Client: The target is a CheY-like response regulator receiver domain protein from Methanomicrobiales.

Target sequence: MSDQTIFIVEDNPVIADLISWRLTEMGYHVAGTAEDSTQALIRIGEIHPALVLMDINLPGEMDGIDAASEIIEKFKIPIVYISSILDADIMERAKKTKPRGYIVKPFTDNQLRATIEMALQG

Starting minibinder sequence: HNYTRAELFDLLLRFYEDVQRREGRDVTLAETVTIVATEMSKQKSNTARVTFTEDGEEISFEITKAEILALFREYRARQ

Folding the sequences together gives this model.
Amino acid sequence: MSDQTIFIVEDNPVIADLISWRLTEMGYHVAGTAEDSTQALIRIGEIHPALVLMDINLPGEMDGIDAASEIIEKFKIPIVYISSILDADIMERAKKTKPRGYIVKPFTDNQLRATIEMALQG
Amino acid sequence: HNYTRAELFDLLLRFYEDVQRREGRDVTLAETVTIVATEMSKQKSNTARVTFTEDGEEISFEITKAEILALFREYRARQ
């Protein structure tokens, strides 16, 4: 039951709201959302979700990859990245954090479902 | 143009139909909203200019993040 809790880090409220709705319809519990990495780290440390959906391109000094590295190292929580960015250097940085999945925006319901299911299997 | 909320909803649904035709598959309204929202993020804008074709005519409208979020939530509430 608690192993299906998901936290969403996304600065676009339309996308955050949409992902939250779709995950809830799929039977997951969305434990919260955050629009920046600073608030994300605080809340993830308090909530300790089973999975974090992390937008790579977040506003502020710490990008989504830096935040994901800290979450994995500090809390041991798996990460699925969400990205509209195809920059090779950013993608290489993201791969080095060994995420449980990767979703490219815009995404389909099937892509979201499959990625989350696989990420939680493991 | 300043559109009413009802006019924006109509335009969004017509854009949704165009996306389904272009994709050649079943596309949900949620996926269509994701397309518009993703474009706003890429342009770092609170507004997107949406352009589509209907019966050979090009149609364009502007929609803000606040407008699309409100319309999307209204649609969900009716389901």

Consultant: Every structure and binding outcome discussed here is a computed prediction, not a measurement.

Client: What is your best estimate of whether Phe72→Tyr in the binder strengthens, weakens or preserves binding?

Consultant: It weakens it, by this estimate. Phe72, on the binder's third helix, rests against the target's Leu18 and Trp21. Tyrosine adds only a hydroxyl, yet the mutant has no reliable bound arrangement. A polar tip may be unwelcome among these hydrophobic side chains. The starting sequence remains the working design.

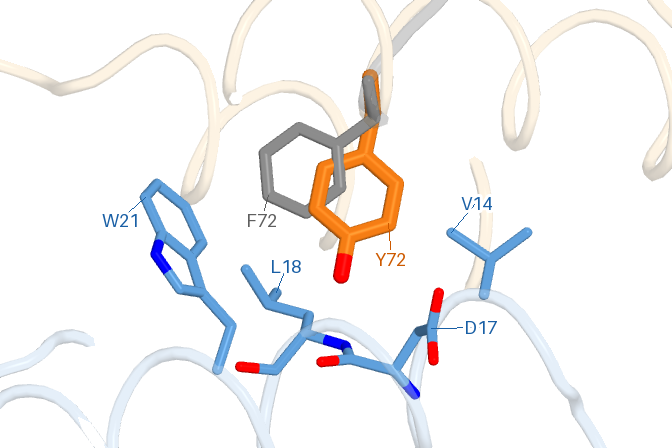
Phe72→Tyr, with the old side chain in gray, the new one in orange, and the target's Val14, Asp17, Leu18 and Trp21 in blue. Here and below, any dashes link polar atoms that lie close in one sampled model; the text follows the consensus of the predictions, so the two can differ.

Client: Can the Ile68→Leu mutant out-bind the working design?

Consultant: Yes, it is predicted to. Both isomers touch the target's Val14 from the third helix. Elsewhere, binder Lys65 gains contact with target Asn12 and Pro13, and binder Phe72 with target Asp17, while binder Glu31 loses a hydrogen bond to the backbone of target Asp109. Moving the side chain's branch outward may let the helix settle better. Leu68 is carried forward.

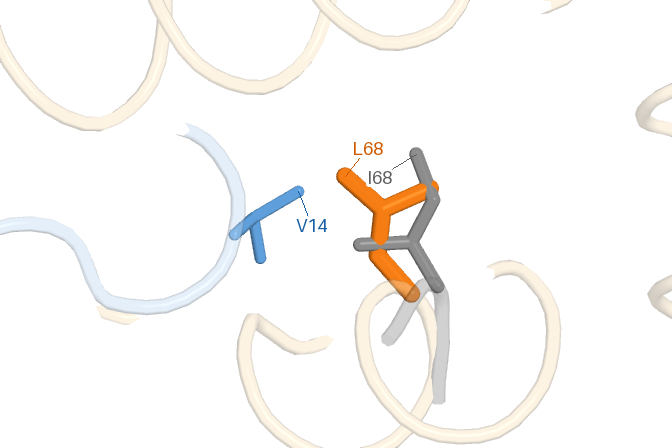
Ile68→Leu beside the target's Val14.

Client: In which direction do you predict Arg76→Tyr shifts affinity?

Consultant: Downward; predicted affinity drops sharply. Arg76, further along the third helix, forms a salt bridge with the target's Asp17 and lies against its Trp21. Tyrosine cannot supply the positive charge, which may be why this mutant cannot be placed on the target with confidence. Arg76 stays.

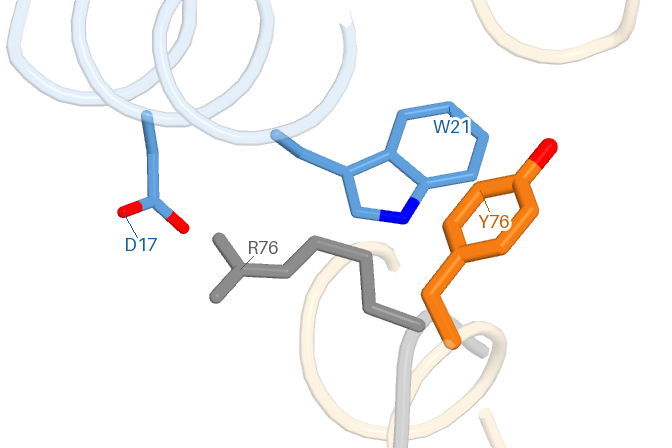
Arg76→Tyr with the target's Asp17 and Trp21.

Client: With Leu68 now in place, would you estimate that Phe72→Tyr strengthens, weakens or preserves binding?

Consultant: It weakens it, by this estimate too. Here the tyrosine keeps the target's Leu18 and Trp21 but loses phenylalanine's contact with its Asp17. The binder's Lys65, Leu69 and Arg73 also lose packing against target Asn12, Pro13 and Asp17, respectively, suggesting that the longer side chain nudges the helix. The working design is unchanged.

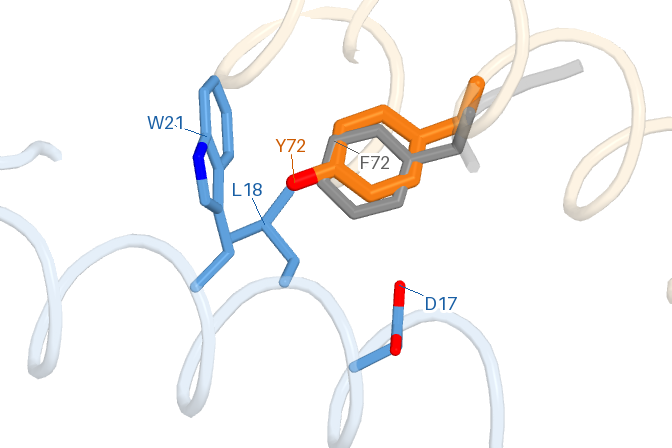
Phe72→Tyr among the target's Asp17, Leu18 and Trp21.

Client: Can the Ala37→Trp mutant bind more tightly than the working design?

Consultant: No, it is predicted to fall far short. Ala37, on the binder's second helix, tucks against the target's Val14 and Ile15, and its backbone hydrogen-bonds to target Asn12. No convincing complex emerges with tryptophan, probably because an indole cannot fit where a methyl group sits. Alanine is retained.

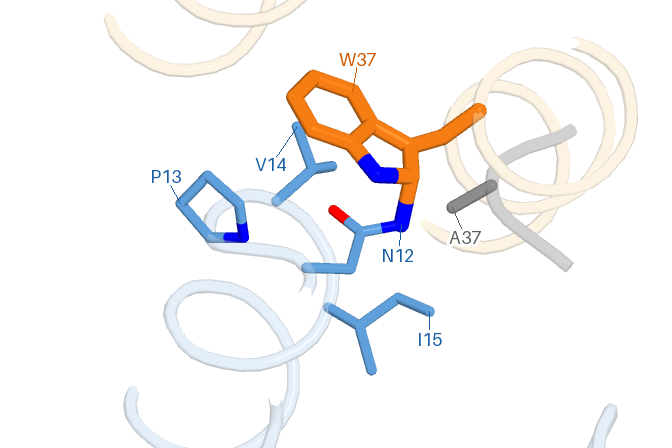
Ala37→Trp next to the target's Asn12, Pro13, Val14 and Ile15.

Client: Predict which way Phe72→Leu moves affinity.

Consultant: Upward; affinity is expected to rise. Leucine keeps the target's Leu18 and Trp21 while giving up its Asp17. Binder Tyr75 now reaches that same tryptophan, although binder Lys65 leaves target Pro13. A smaller, more flexible hydrophobic group may fit this patch better than a flat ring. Leu72 joins the working design.

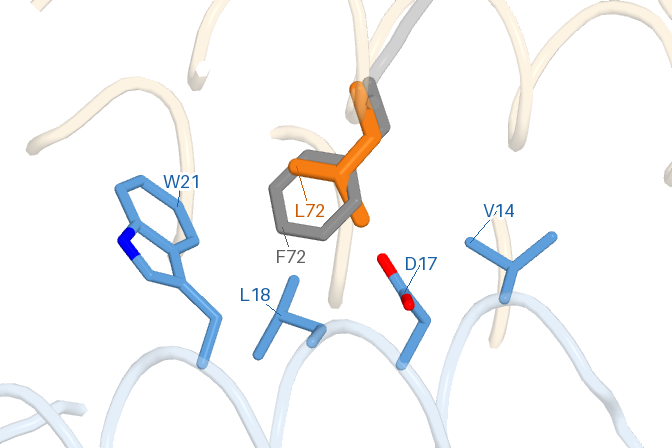
Phe72→Leu with the target's Val14, Asp17, Leu18 and Trp21.

Client: By your estimate, does Thr34→Leu strengthen, weaken or preserve binding?

Consultant: It strengthens it greatly, by this estimate. Thr34, on the binder's second helix, meets Pro106 and Phe107 in a target loop. Leucine holds those and extends to the target's Ile15. It likely fills a hydrophobic space between loop and helix that the short, partly polar threonine leaves open. Leu34 is adopted.

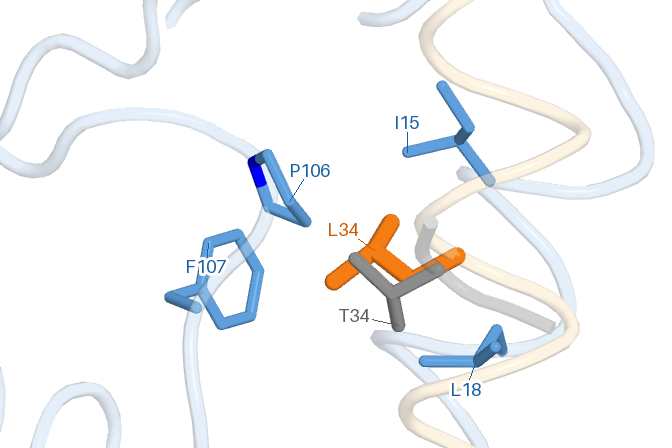
Thr34→Leu amid the target's Ile15, Leu18, Pro106 and Phe107.

Client: Can Thr38→Leu out-bind the working design?

Consultant: No, its predicted binding is far weaker. One helical turn beyond binder position 34, either side chain lies against the target's Lys105 and Pro106. With leucine, however, binder Lys42 loses target Ser84, and binder Lys65 loses target Asn12. The extra bulk may prop the surfaces apart. Thr38 stays.

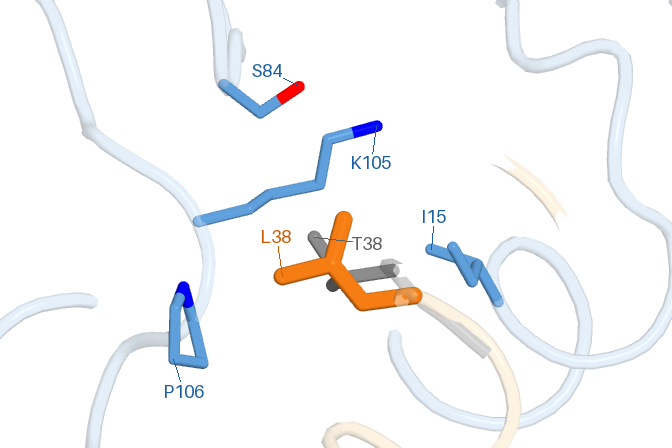
Thr38→Leu near the target's Ile15, Ser84, Lys105 and Pro106.

Client: Which direction do you predict for affinity with Leu34→Tyr?

Consultant: Steeply downward, in the prediction. Tyrosine retains leucine's contacts with the target's Ile15, Pro106 and Phe107, and adds its Leu18 and Lys105. Touching more of the target need not mean fitting it better: the rigid ring may crowd the site, or its hydroxyl may be costly to bury. Leucine is kept.

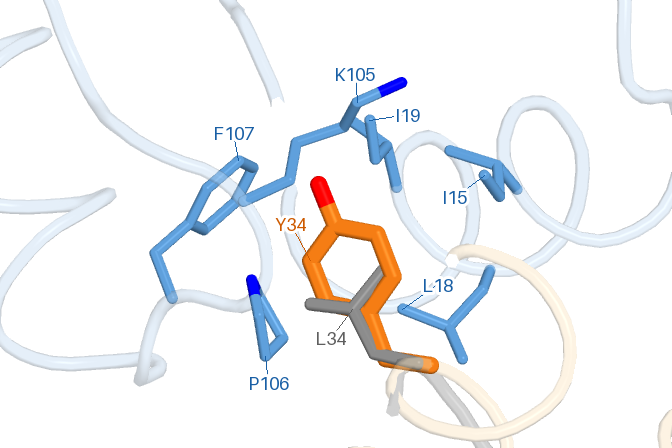
Leu34→Tyr with the target's Ile15, Leu18, Lys105, Pro106 and Phe107.

Client: What is your estimate for Leu34→Lys: stronger, weaker or preserved binding?

Consultant: Much weaker, by this estimate. Where leucine nestles among the target's Ile15, Pro106 and Phe107, lysine yields no dependable complex. The likely difficulty is taking a charged amine out of water and into nonpolar surroundings. The working design keeps Leu34.

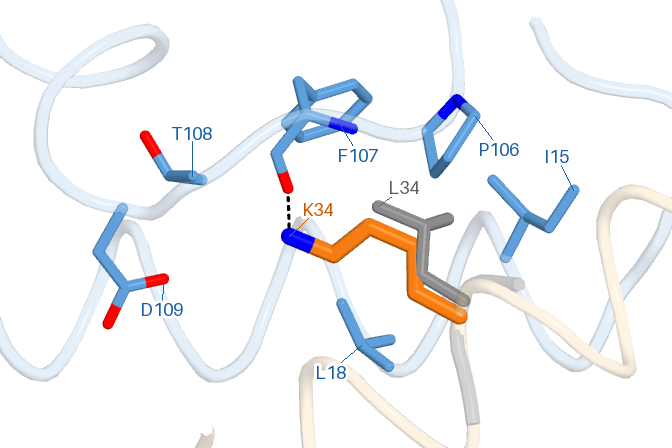
Leu34→Lys alongside the target's Ile15, Leu18, Pro106, Phe107 and Asp109.

Client: Can the Leu72→Ala mutant outdo the working design?

Consultant: No, it is predicted to fall short. In the current complex, binder Leu72 touches the target's Asp17, Leu18 and Trp21, whereas alanine makes no lasting contact. Binder Leu34 picks up target Leu18, but binder Leu69 loses target Pro13. A methyl group seems too short to cover this patch, so Leu72 remains.

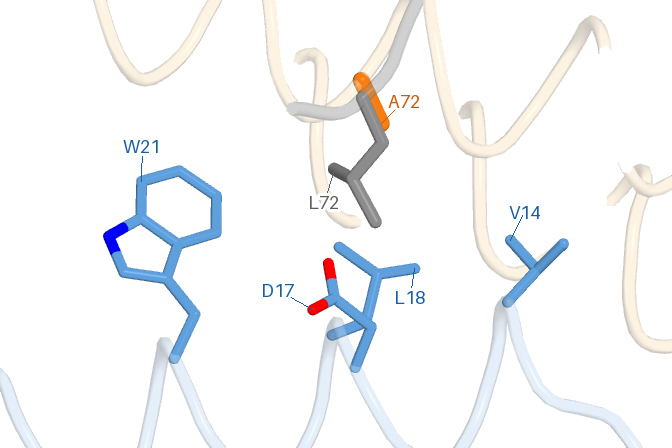
Leu72→Ala facing the target's Val14, Asp17, Leu18 and Trp21.

Client: Predict how Leu68→Val shifts affinity for the target.

Consultant: Downward; affinity is expected to drop. Valine still touches the target's Val14, but binder Leu69 and Arg73 lose packing against target Pro13 and Asp17, respectively. Binder Ala30 gains target Arg22, and binder Glu31 hydrogen-bonds to the backbone of target Asp109 while approaching its negative charge. The shorter side chain may tilt the binder. Leu68 stays.

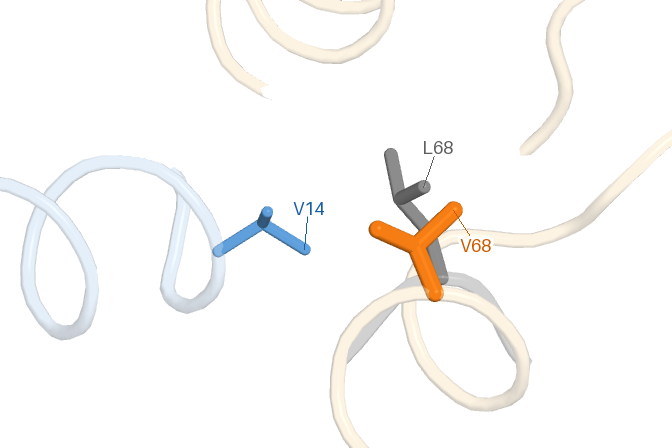
Leu68→Val next to the target's Val14.

Client: Would you estimate that Leu68→Arg strengthens, weakens or preserves binding?

Consultant: It weakens it severely, by this estimate. Leucine gives the target's Val14 a hydrophobic partner, while the arginine mutant finds no well-defined position on the target. A long, charged side chain presumably suits neither the space nor its chemistry. The substitution is set aside.

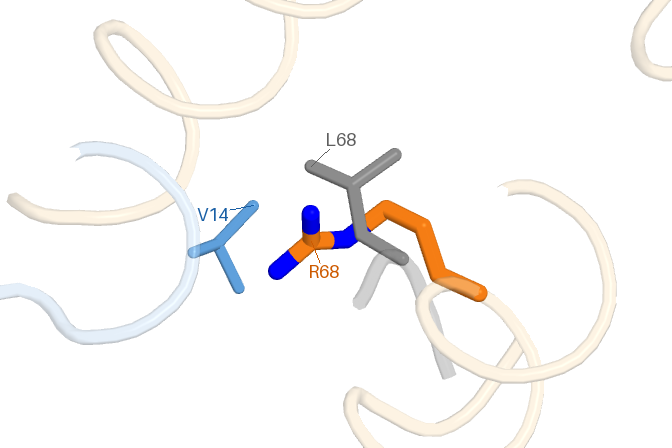
Leu68→Arg with the target's Val14.

Client: Can the Glu31→Asp mutant out-bind the working design?

Consultant: No, its computed binding falls short. Glu31, on the binder's second helix, leans on the target's Thr108. Aspartate, one methylene shorter, loses that contact and sits near the target's negatively charged Asp109. Binder Ala30 also loses target Trp21. Reduced packing and charge repulsion may both contribute, and Glu31 is retained.

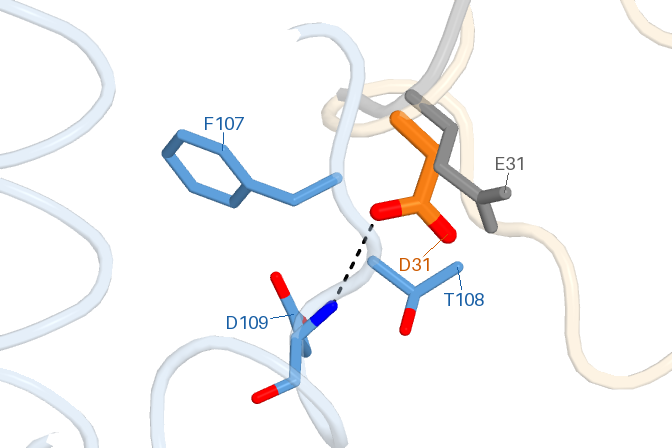
Glu31→Asp by the target's Phe107, Thr108 and Asp109.

Client: Which way should Ala30→Val move affinity?

Consultant: Neither way; predicted affinity is about the same. Ala30, on the binder's second helix, touches the target's Trp21, and valine additionally reaches its Leu18 and Arg22. There appears to be room for a slightly larger group, but the added contacts bring no clear benefit. The working design keeps alanine.

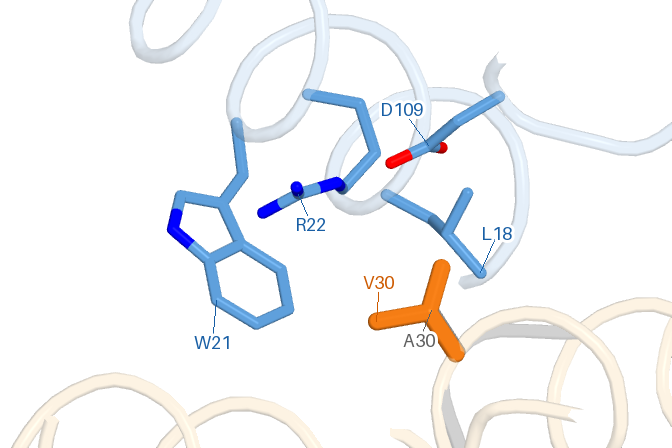
Ala30→Val with the target's Leu18, Trp21, Arg22 and Asp109.

Client: Could you estimate whether Leu29→Phe strengthens, weakens or preserves binding?

Consultant: It strengthens it, by this estimate. Neither side chain at this second-helix position touches the target consistently. Neighboring binder Ala30 gains the target's Leu18 and Arg22, but valine at position 30 reaches those without benefit, so the contacts leave the result unexplained. An effect on the binder's own packing is possible. Phe29 is carried forward.

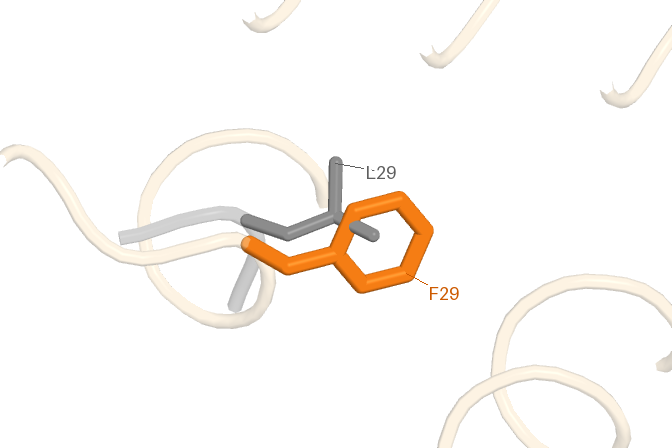
Leu29→Phe, with no target residue near enough to be drawn.

Client: Can Ala37→Arg bind better than the working design?

Consultant: No, it is predicted to bind far more weakly. Alanine's close approach to the target's Asn12, Val14 and Ile15 gives way to an uncertain placement of the binder. Arginine and tryptophan differ chemically yet fare alike here, which points to size as the problem. Ala37 stays.

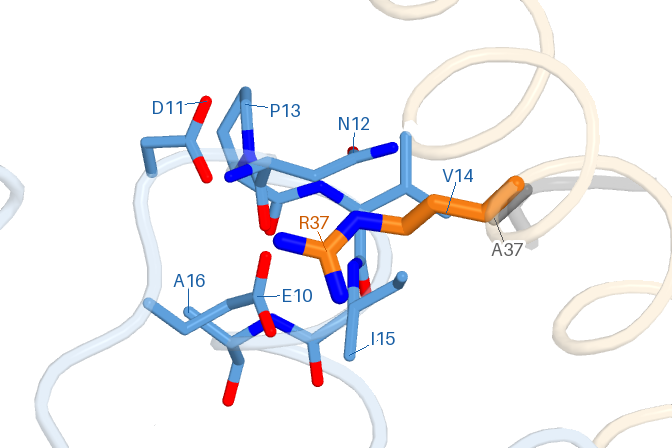
Ala37→Arg, overlaid on the working design's pose, with target residues including Glu10, Asn12, Val14 and Ile15.

Client: Predict the direction in which Thr38→Val shifts affinity.

Consultant: Neither direction; affinity is expected to stay roughly level. Valine has nearly threonine's shape and keeps its contacts with the target's Lys105 and Pro106. This suggests that compact size matters more here than the hydroxyl. With no clear gain, threonine remains.

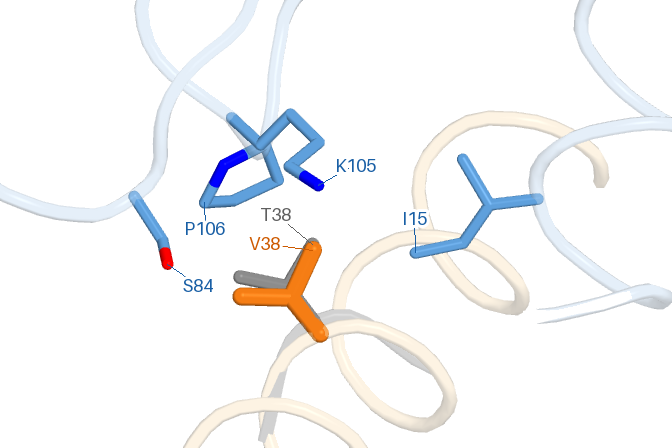
Thr38→Val beside the target's Ile15, Ser84, Lys105 and Pro106.

Client: What is your best estimate of whether Thr38→Arg strengthens, weakens or preserves binding?

Consultant: It weakens it greatly, by this estimate. Arginine keeps the target's Lys105 and Pro106, reaches its Ser84 and hydrogen-bonds to the backbone of that lysine. Binder Leu34 gains target Leu18, while binder Ala30 loses target Trp21. As with leucine at position 38, excess bulk is a plausible cause, despite the new contacts. Thr38 is kept.

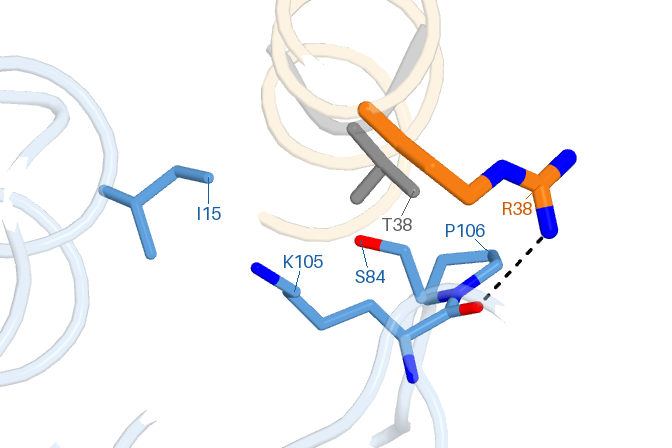
Thr38→Arg with the target's Ile15, Ser84, Lys105 and Pro106.

Client: Which design ranks highest overall?

Consultant: The one combining Leu29→Phe, Thr34→Leu, Ile68→Leu and Phe72→Leu. It is predicted to bind far better than the starting design, and its interface is modelled with confidence.

Final sequence: HNYTRAELFDLLLRFYEDVQRREGRDVTFAETVLIVATEMSKQKSNTARVTFTEDGEEISFEITKAELLALLREYRARQ

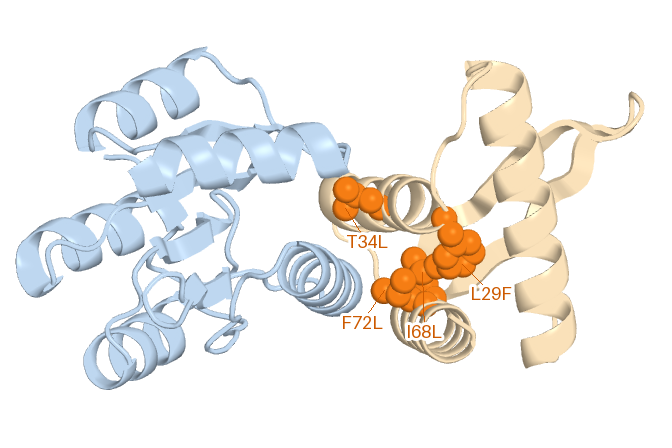
The whole final complex, with the target in pale blue, the binder in pale orange and the side chains that differ from the start as orange spheres.

Client: What does this target want from a binder?

Consultant: The predictions favor closely sized, mostly hydrophobic side chains on the binder's second and third helices. Leucine is preferred at position 34, against the target's Ile15, Pro106 and Phe107; at 68, against its Val14; and at 72, against its Leu18 and Trp21. They also favor a tiny alanine at binder position 37 and a compact threonine or valine at 38.

Around that core, they favor keeping binder Arg76 paired with target Asp17, and glutamate over aspartate at binder position 31. Alanine and valine serve about equally at 30, and phenylalanine at 29 seems to help indirectly. On the binder, the predictions argue against bulk at 37 or 38, positive charge at 34 or 68, tyrosine at 34, 72 or 76, and shortening the leucines at 68 or 72.